Substitutions in a minibinder against a DUF4254 domain-containing protein

The target is a DUF4254 domain-containing protein from Nocardioidaceae.

Target sequence: MTWNETHERIRIIREVEAAAAADMSGAVPWREEWRPYFDGPVALVAALRSRWQHMCEAQLDVDAGEDAVDDTYARLRRTQAGVLLILRRYAAGTPGAPAVLTLAGPRLSTSLPSRARRLHFRGGPTLPA

Starting minibinder: RRLSEDELYEIELDFEDFLMFFESLMNRIERRGEDDEEGEEKKKKLKKIFEKFKRKYKRKLSN

Computed backbone of the complex, before any changes:
């Protein structure tokens, strides 16, 4: 595996993190152009889970005390909210393939009006304006 | 004061997210092979933090 491939996988994961945060449905963001780097949405979910574990391990110092642990957790939860929703939905052994948010057209460069979604999977708190 | 449905949902998500966070931390300690006194002390600290979080969660739900 080349370091170019590693850089592309990281870029894709960051795009996924942004798309998930904008959507907040628990569906896995997906573009077919990602397939050379991730073998389908199931493989992408596995990579997201591994990245979450890495972020927790890398950013936390248990020896810094209870308040530091709480602050670190709160920050990670806030910045990873969309990904965590995906991981909760598919960490419980949900049968079948994950629901997919197919990203059509150009790359996702900003948070777009995909915020329009309030699918009530588990009592989604966001209401339309 | 009483919790709205949205507030209850947020508390449930927070607890589930913390469980994943806690699992990741315990896995780190195990993967580093810290079965010595230092590793056991870290596990004890982390379990104390986890139990305090569980009590905070229960208090929010009990009104």
């Amino acid at each position: 595996m080349t370091w170019n491939e590693t850089h592309e996988r990281i870029r894709i994961i960051r795009e996924v993190e942004a798309a998930a945060a904008a959507d907040m449905s628990g569906a896995v963001p997906w573009r077919e152009e990602w397939r050379p780097y991730f073998d389908g949405p199931v493989a992408l979910v596995a990579a997201l889970r591994s990245r979450w574990q890495h972020m927790c391990e890398a950013q936390l110092d248990v020896d810094a005390g209870e308040d530091a642990v709480d602050d670190t957790y709160a920050r990670l939860r806030r910045t990873q909210a969309g990904v965590l929703l995906i991981l909760r939905r598919y960490a419980a052994g949900t049968p079948g393939a994950p629901a997919v948010l197919t990203l059509a057209g150009p790359r996702l460069s900003t948070s777009l009006p995909s915020r329009a979604r309030r699918l009530h999977f588990r009592g989604g708190p966001t209401l339309p304006a | 004061r009483r919790l709205s449905e949205d507030e209850l949902y947020e508390i449930e998500l927070d607890f589930e997210d913390f469980l994943m966070f806690f699992e990741s931390l315990m896995n780190r300690i195990e993967r580093r092979g810290e079965d010595d006194e230092e590793g056991e002390e870290k596990k004890k600290k982390l379990k104390k933090i986890f139990e305090k979080f569980k009590r905070k969660y229960k208090r929010k739900l009990s009104n």

Every structure and every change in binding described here is a prediction, and none has been measured.

The first mutant, D14R+F18H+F21Y+R28K, alters the binder's first helix. The starting design has no reliable placement on the target, so the old residues have no assignable contacts. The mutant scores below it and also fails to settle, leaving no structural explanation.

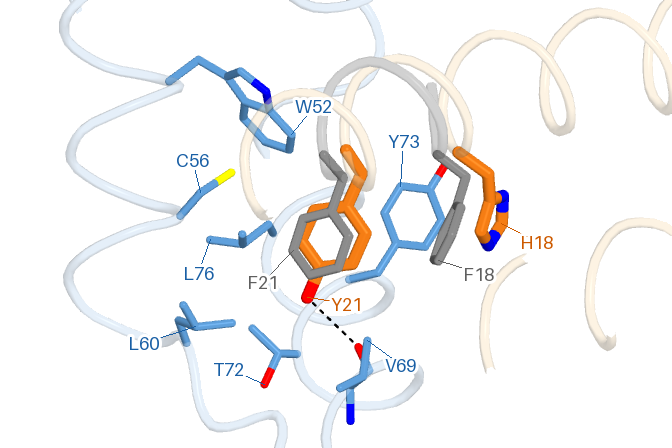
F21Y and F18H with target residues including Trp52, Val69 and Tyr73, with old side chains in gray, new ones in orange and the target's in blue. In every panel, a dashed line is a polar contact in that particular model; a bond that most other predictions lack is treated as absent in the text.

Y9R+D14N+K43L+Y57F changes both helices of the starting design, again at positions without known partners. Predicted binding is about the same, and the substitutions are not kept. Contacts do emerge: binder Asn14 hydrogen-bonds to target Tyr73 and Arg77, and binder Arg9 grazes target Ala116. Leu43 and Phe57 make no lasting contact.

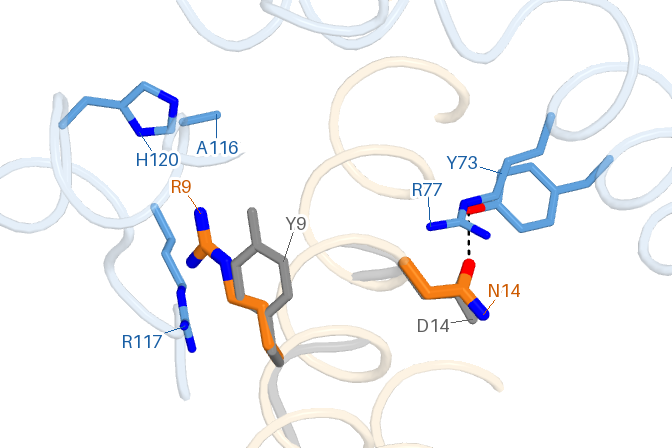
D14N and Y9R with target Tyr73, Arg77 and Ala116, the old binder overlaid on the new pose.

L13F+D17E+L25I+R31Y replaces first-helix residues whose partners are likewise undefined. The combination is predicted to be damaging. With no dependable pose, the loss cannot be traced to any one substitution.

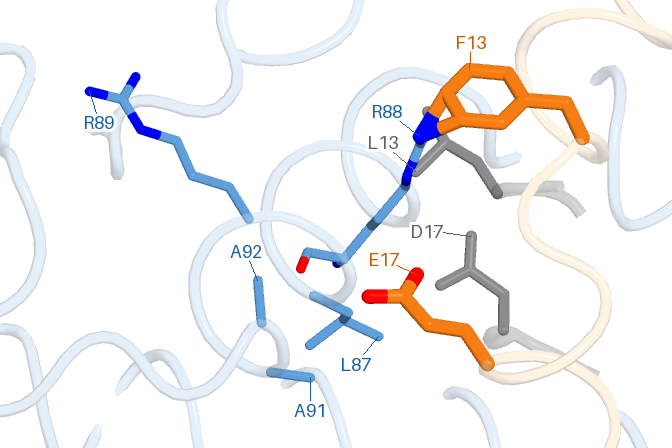
D17E and L13F with target Leu87, Arg88 and Arg89, the old binder overlaid on the new pose.

E16D+L46F shortens an acid in the first helix and enlarges a hydrophobic residue in the second, neither with established contacts. This mutant is predicted to bind worse than the starting design. Its placement remains uncertain, as does the cause.

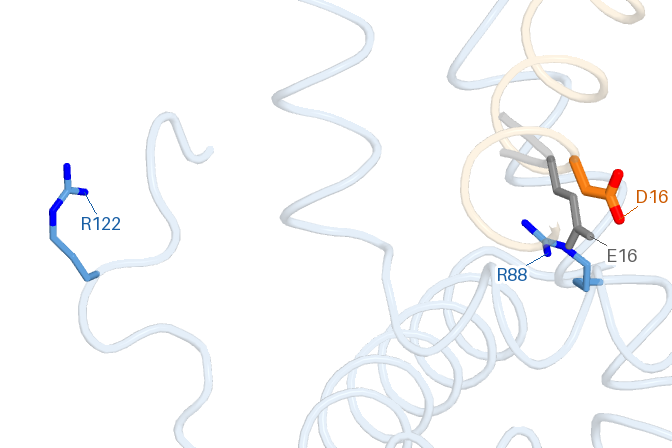
E16D with target Arg88 and Arg122.

D6Y+K42N removes a charge from each helix, at positions not yet tied to the target. It scores below the starting design and offers no trustworthy contacts to say why.

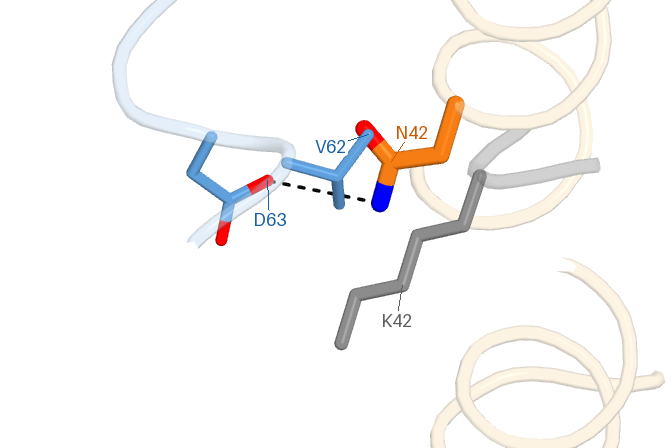
K42N with target Val62 and Asp63.

S24G strips the side chain from a first-helix serine with no defined partner. The substitution is predicted to be damaging. No clear pose results, but glycine generally destabilizes helices and may do so here.

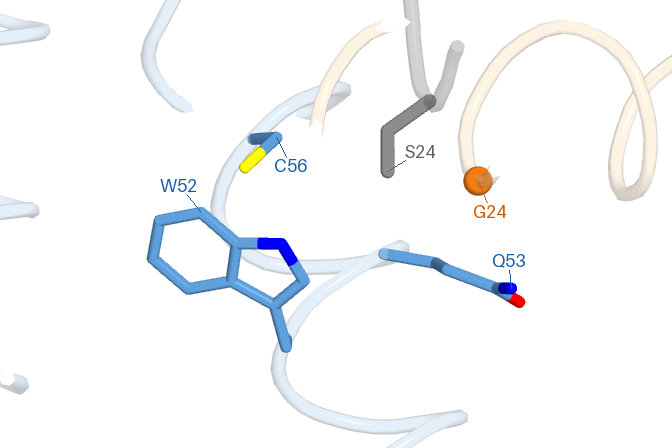
S24G with target Trp52, Gln53 and Cys56.

Y9R+S24G pairs that glycine with an arginine earlier in the helix, where Tyr9 also has no assigned contact. The pair scores level with the starting design, which remains the running best. Arg9 may offset the cost of glycine, although the unsettled model cannot show how.

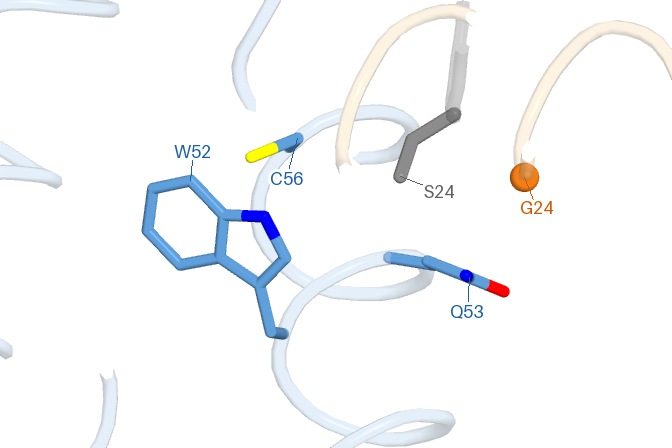
S24G, from the Y9R+S24G mutant, with target Trp52, Gln53 and Cys56.

L13D puts an acid in place of a first-helix leucine that has no known partner. It is predicted to bind better and becomes the running best. The binder now takes a defined position, with Asp13 lying against target Arg88 and forming salt bridges to Arg88 and Arg115. This lone substitution probably helps by giving the arginine-rich surface a complementary charge, which leucine cannot supply.

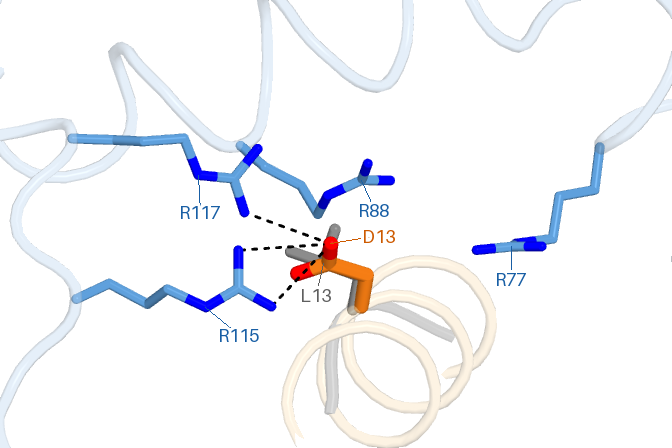
L13D with target Arg77, Arg88, Arg115 and Arg117, the old binder overlaid on the new pose.

R28V+R32K changes the far end of the first helix. Binder Arg28 rests on target Glu57 and hydrogen-bonds to the backbone of Glu57 and Leu60, while Arg32 has no steady partner. The mutant scores above the running best and replaces it. Val28 keeps only the packing on Glu57, and Lys32 stays free. The binder shifts: its Glu16 and Met20 engage target Arg88 and its Phe21 meets target Thr72, while its Ser24 leaves target Gln53. A smaller residue at 28 may let the helix seat better, though the two substitutions are not tested separately.

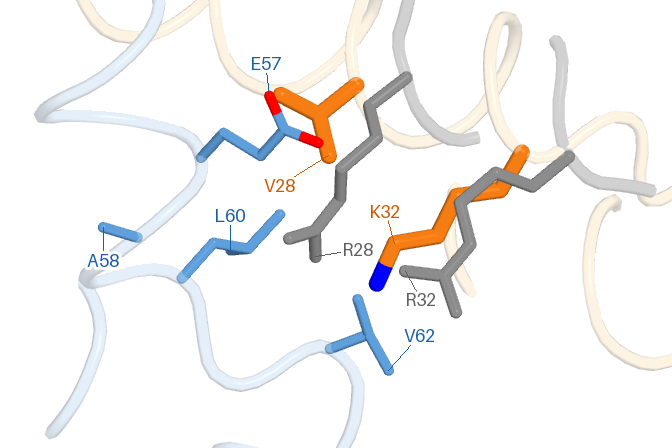
R28V and R32K with target Glu57, Ala58, Leu60 and Val62.

D14N+F50M comes next. Binder Asp14 hydrogen-bonds to target Tyr73 and forms a salt bridge with Arg77, and binder Phe50, in the second helix, brushes target Leu103. The pair is predicted to be tolerated, without gain, and is not kept. Asn14 loses the salt bridge but preserves the hydrogen bonds and the packing on Arg77. Met50 makes no stable contact, and a shift brings binder Leu25 onto target Cys56. Shape and hydrogen bonding may matter more than charge at position 14.

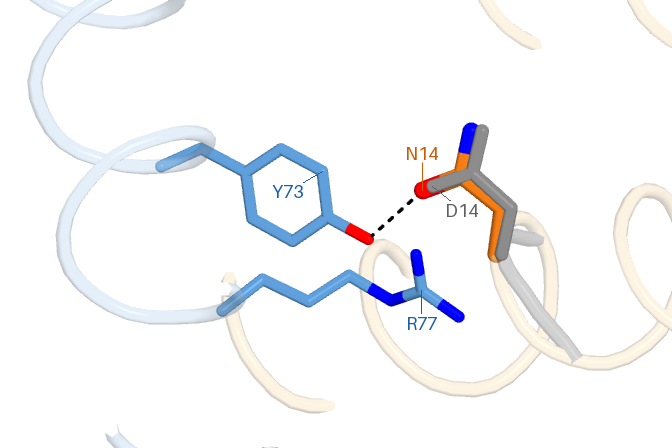
D14N with target Tyr73 and Arg77, the old binder overlaid on the new pose.

In F18L+N27T, the outgoing Phe18 packs against target Tyr73 and hydrogen-bonds to it through the binder backbone, while Asn27 only skims target Gln53. Predicted to be advantageous, both substitutions are carried forward. The new residues make the same contacts as the old, so the gain may come from an accompanying shift. Binder Leu25 reaches target Cys56 as Ser24 leaves it, binder Phe53 meets target Glu66, and binder Glu38 moves away from the like charge of target Asp63.

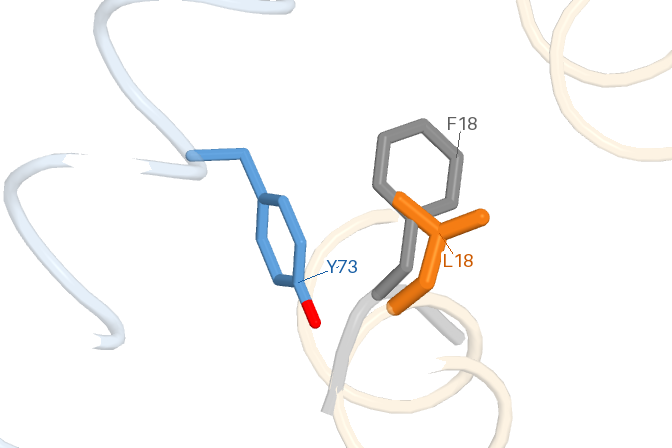
F18L with target Tyr73.

R31Y+K45M replaces binder Arg31, which hydrogen-bonds to target Gln53, and second-helix Lys45, which lies on target Val62 and pairs with Asp63. The predicted effect is negligible, and the running best stands. Tyr31 finds no partner, Met45 retains only the Val62 contact, and binder Phe21 loses target Val69. The lost polar links seem dispensable here, perhaps because water competes for them.

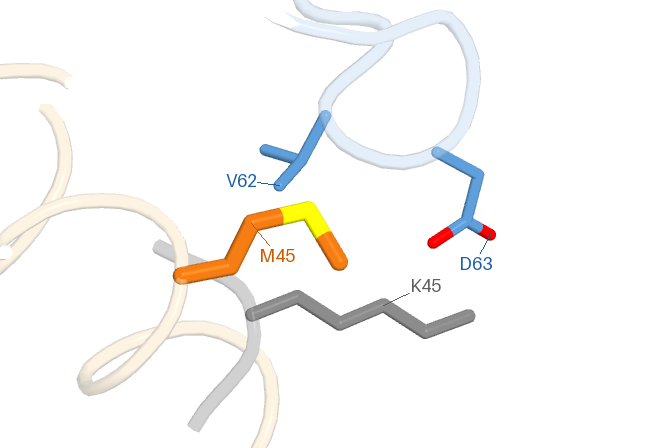
K45M with target Val62 and Asp63.

E12R+R31E reverses two charges. Binder Glu12 lightly touches target Ser109 and Leu112, and Arg31 has its hydrogen bond to target Gln53. The mutant is predicted to bind worse. Arg12 lies near target Arg115 and Glu31 has no lasting contact, although binder Asp13 gains contacts with target Arg88 and binder Leu19 with target Val100. Since the preceding mutant tolerates losing the Gln53 bond, repulsion between the arginines is a plausible cause, but an acid at 31 may also contribute.

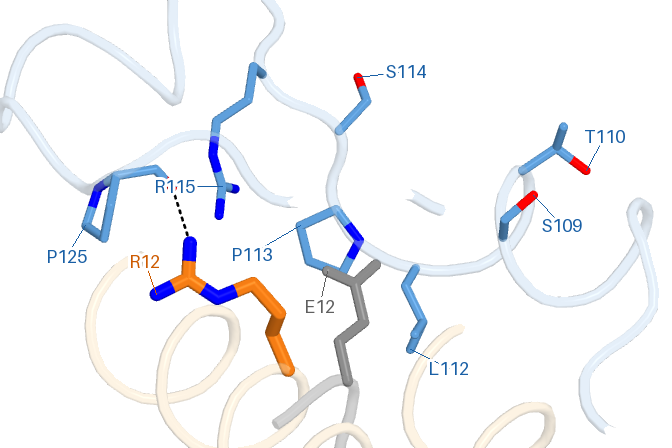
E12R with the target segment that includes Ser109, Leu112 and Arg115.

L18A+M20L+L25A+E41R touches both helices. Binder Leu18 contacts target Tyr73, Met20 lies on target Leu87 and Arg88, and Leu25 on target Cys56 and Leu60, while Glu41 has no regular partner. This mutant scores above the running best and takes its place. Ala18 keeps both the packing and the backbone hydrogen bond with Tyr73, Leu20 settles against Leu84 and Leu87, and Ala25 just reaches Leu60. Arg41 forms a salt bridge with target Asp63. As the pose shifts, binder Glu38 returns near Asp63 and binder Phe53 leaves target Glu66 and Asp70. The new charge pair, the leucine cluster and the helix-favoring alanines could each help, and their shares cannot be separated.

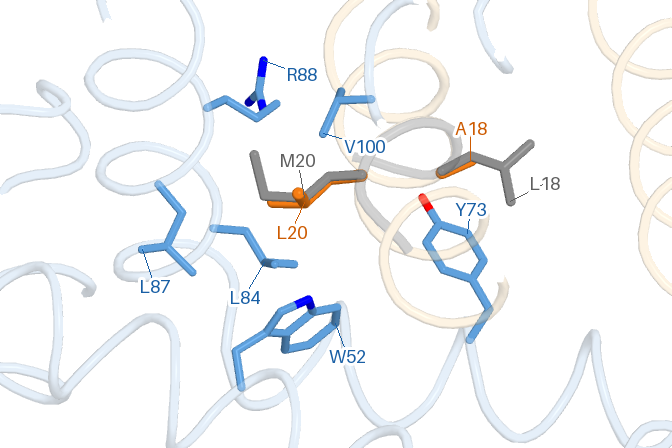
M20L and L18A with target residues including Tyr73, Leu84, Leu87 and Arg88.

S24G+I29L returns to binder Ser24, which now packs against target Trp52 and hydrogen-bonds to it, and also replaces Ile29, at the fringe of target Val62. The prediction is for weaker binding. Gly24 loses Trp52 and only grazes target Gln53 and Cys56, while Leu29 has no steady contact. New links elsewhere, including a salt bridge from binder Lys32 to target Glu57, do not compensate. The lost serine contact and a more flexible helix are likely causes, in keeping with the result for S24G alone.

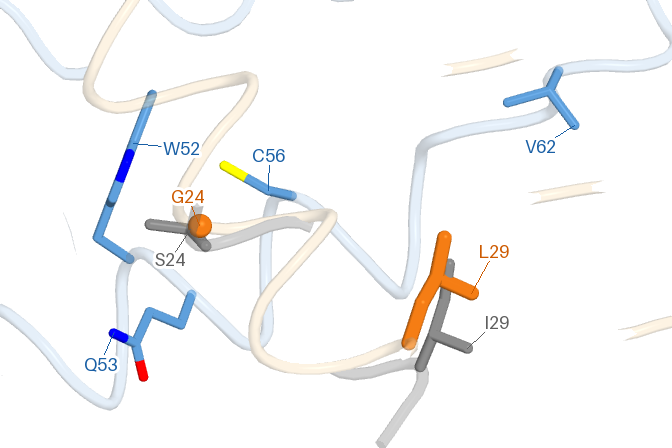
S24G and I29L with target Trp52, Gln53, Cys56 and Val62.

L20V+S24W shrinks the binder residue that sits on target Leu84 and Leu87 and enlarges the one bonded to target Trp52. It scores far below the running best. Val20 leaves both leucines and touches target Arg88 instead. Trp24 spreads over target Arg49, Trp52, Gln53 and Pro98 but lacks the serine's hydrogen bond. Valine may be too short for the hydrophobic patch, and tryptophan too bulky for close seating of the helix, despite its broad contact.

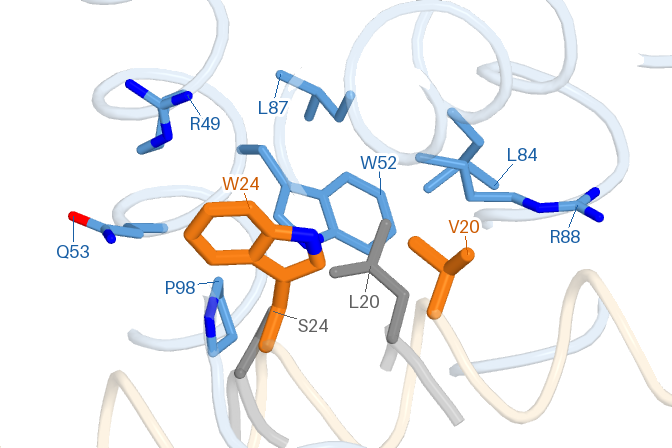
S24W and L20V with target residues including Arg49, Trp52, Gln53, Leu84, Leu87 and Arg88.

Y9R+E37K replaces binder Tyr9, which rests against target Arg117, and Glu37, which has no consistent partner. The mutant scores on a par with the running best and is set aside. Neither new residue holds onto the target. The pose adjusts, pairing binder Glu12 with target Arg115 and bringing binder Glu16 and Leu19 to target Leu119 and His120, which may balance the lost tyrosine contact.

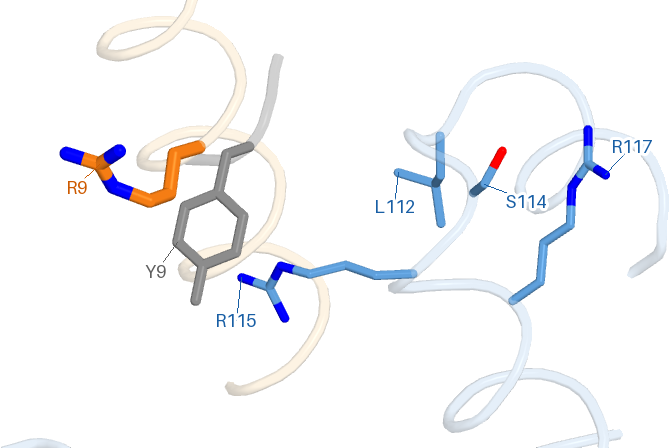
Y9R with target Leu112, Ser114, Arg115 and Arg117.

L8K+G39A changes binder Leu8, which packs against Leu112 in a target loop, and Gly39, which makes no steady contact. The substitutions are predicted to be tolerated but bring no improvement, and are not kept. The binder shifts, and neither new residue engages the target, suggesting that the loop contact contributes little.

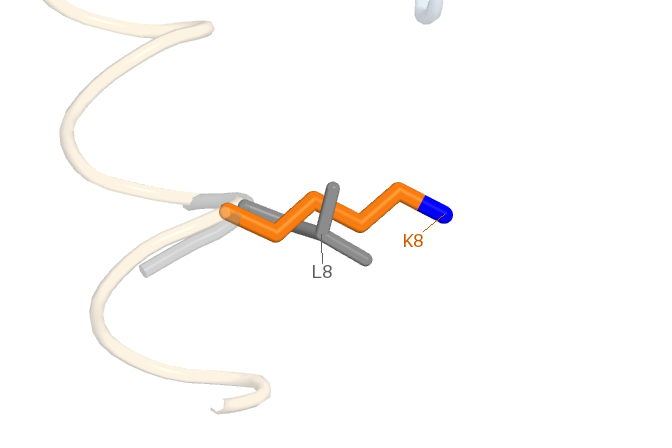
L8K, with the old binder overlaid on the new pose and no target residue near enough to draw.

The overall best design carries L13D+F18A+M20L+L25A+N27T+R28V+R32K+E41R relative to the start. It is predicted to bind far better than the starting design, and its interface is modelled with confidence.

Final minibinder: RRLSEDELYEIEDDFEDALLFFESAMTVIERKGEDDEEGERKKKKLKKIFEKFKRKYKRKLSN

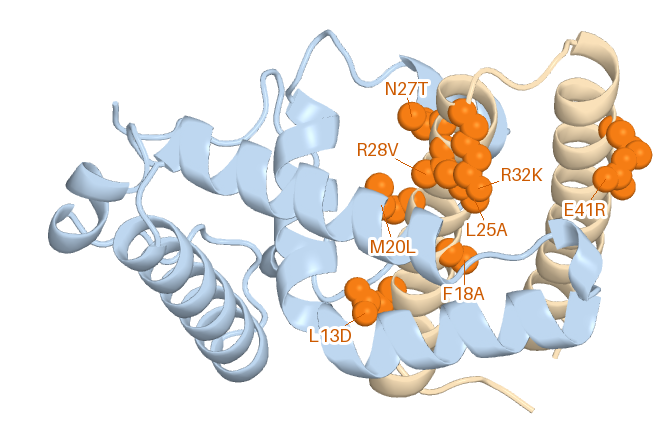
The whole final complex, with the target in pale blue, the binder in pale orange and the side chains that differ from the start as orange spheres.

The predictions favor a binder whose first helix presents acids to the target's arginines. In the final model, binder Asp13 and Asp17 form salt bridges with target Arg77 and Arg88, and the acid at 13 is the only gain traced to a single substitution. Binder position 14 hydrogen-bonds to target Tyr73, a role that aspartate or asparagine can fill.

The middle of that helix is modelled best with closely fitting side chains: leucine at 20 against target Leu84 and Leu87, and serine at 24 against target Trp52. Binder Phe21 lies among target Trp52, Cys56, Val69, Thr72, Tyr73 and Leu76, and is present in every improved design. Alanine suffices at binder positions 18 and 25, and valine at 28. From the second helix, the favored design offers Arg41 and Lys45 to target Asp63, Lys52 to Glu66, and Lys56 to Glu66 and Asp70, although the charge at 45 appears optional.

The predictions disfavor glycine at binder position 24, valine at 20 together with tryptophan at 24, and the paired charge reversals at 12 and 31, which bring an arginine close to target Arg115. Binder positions 8 and 9 appear more forgiving.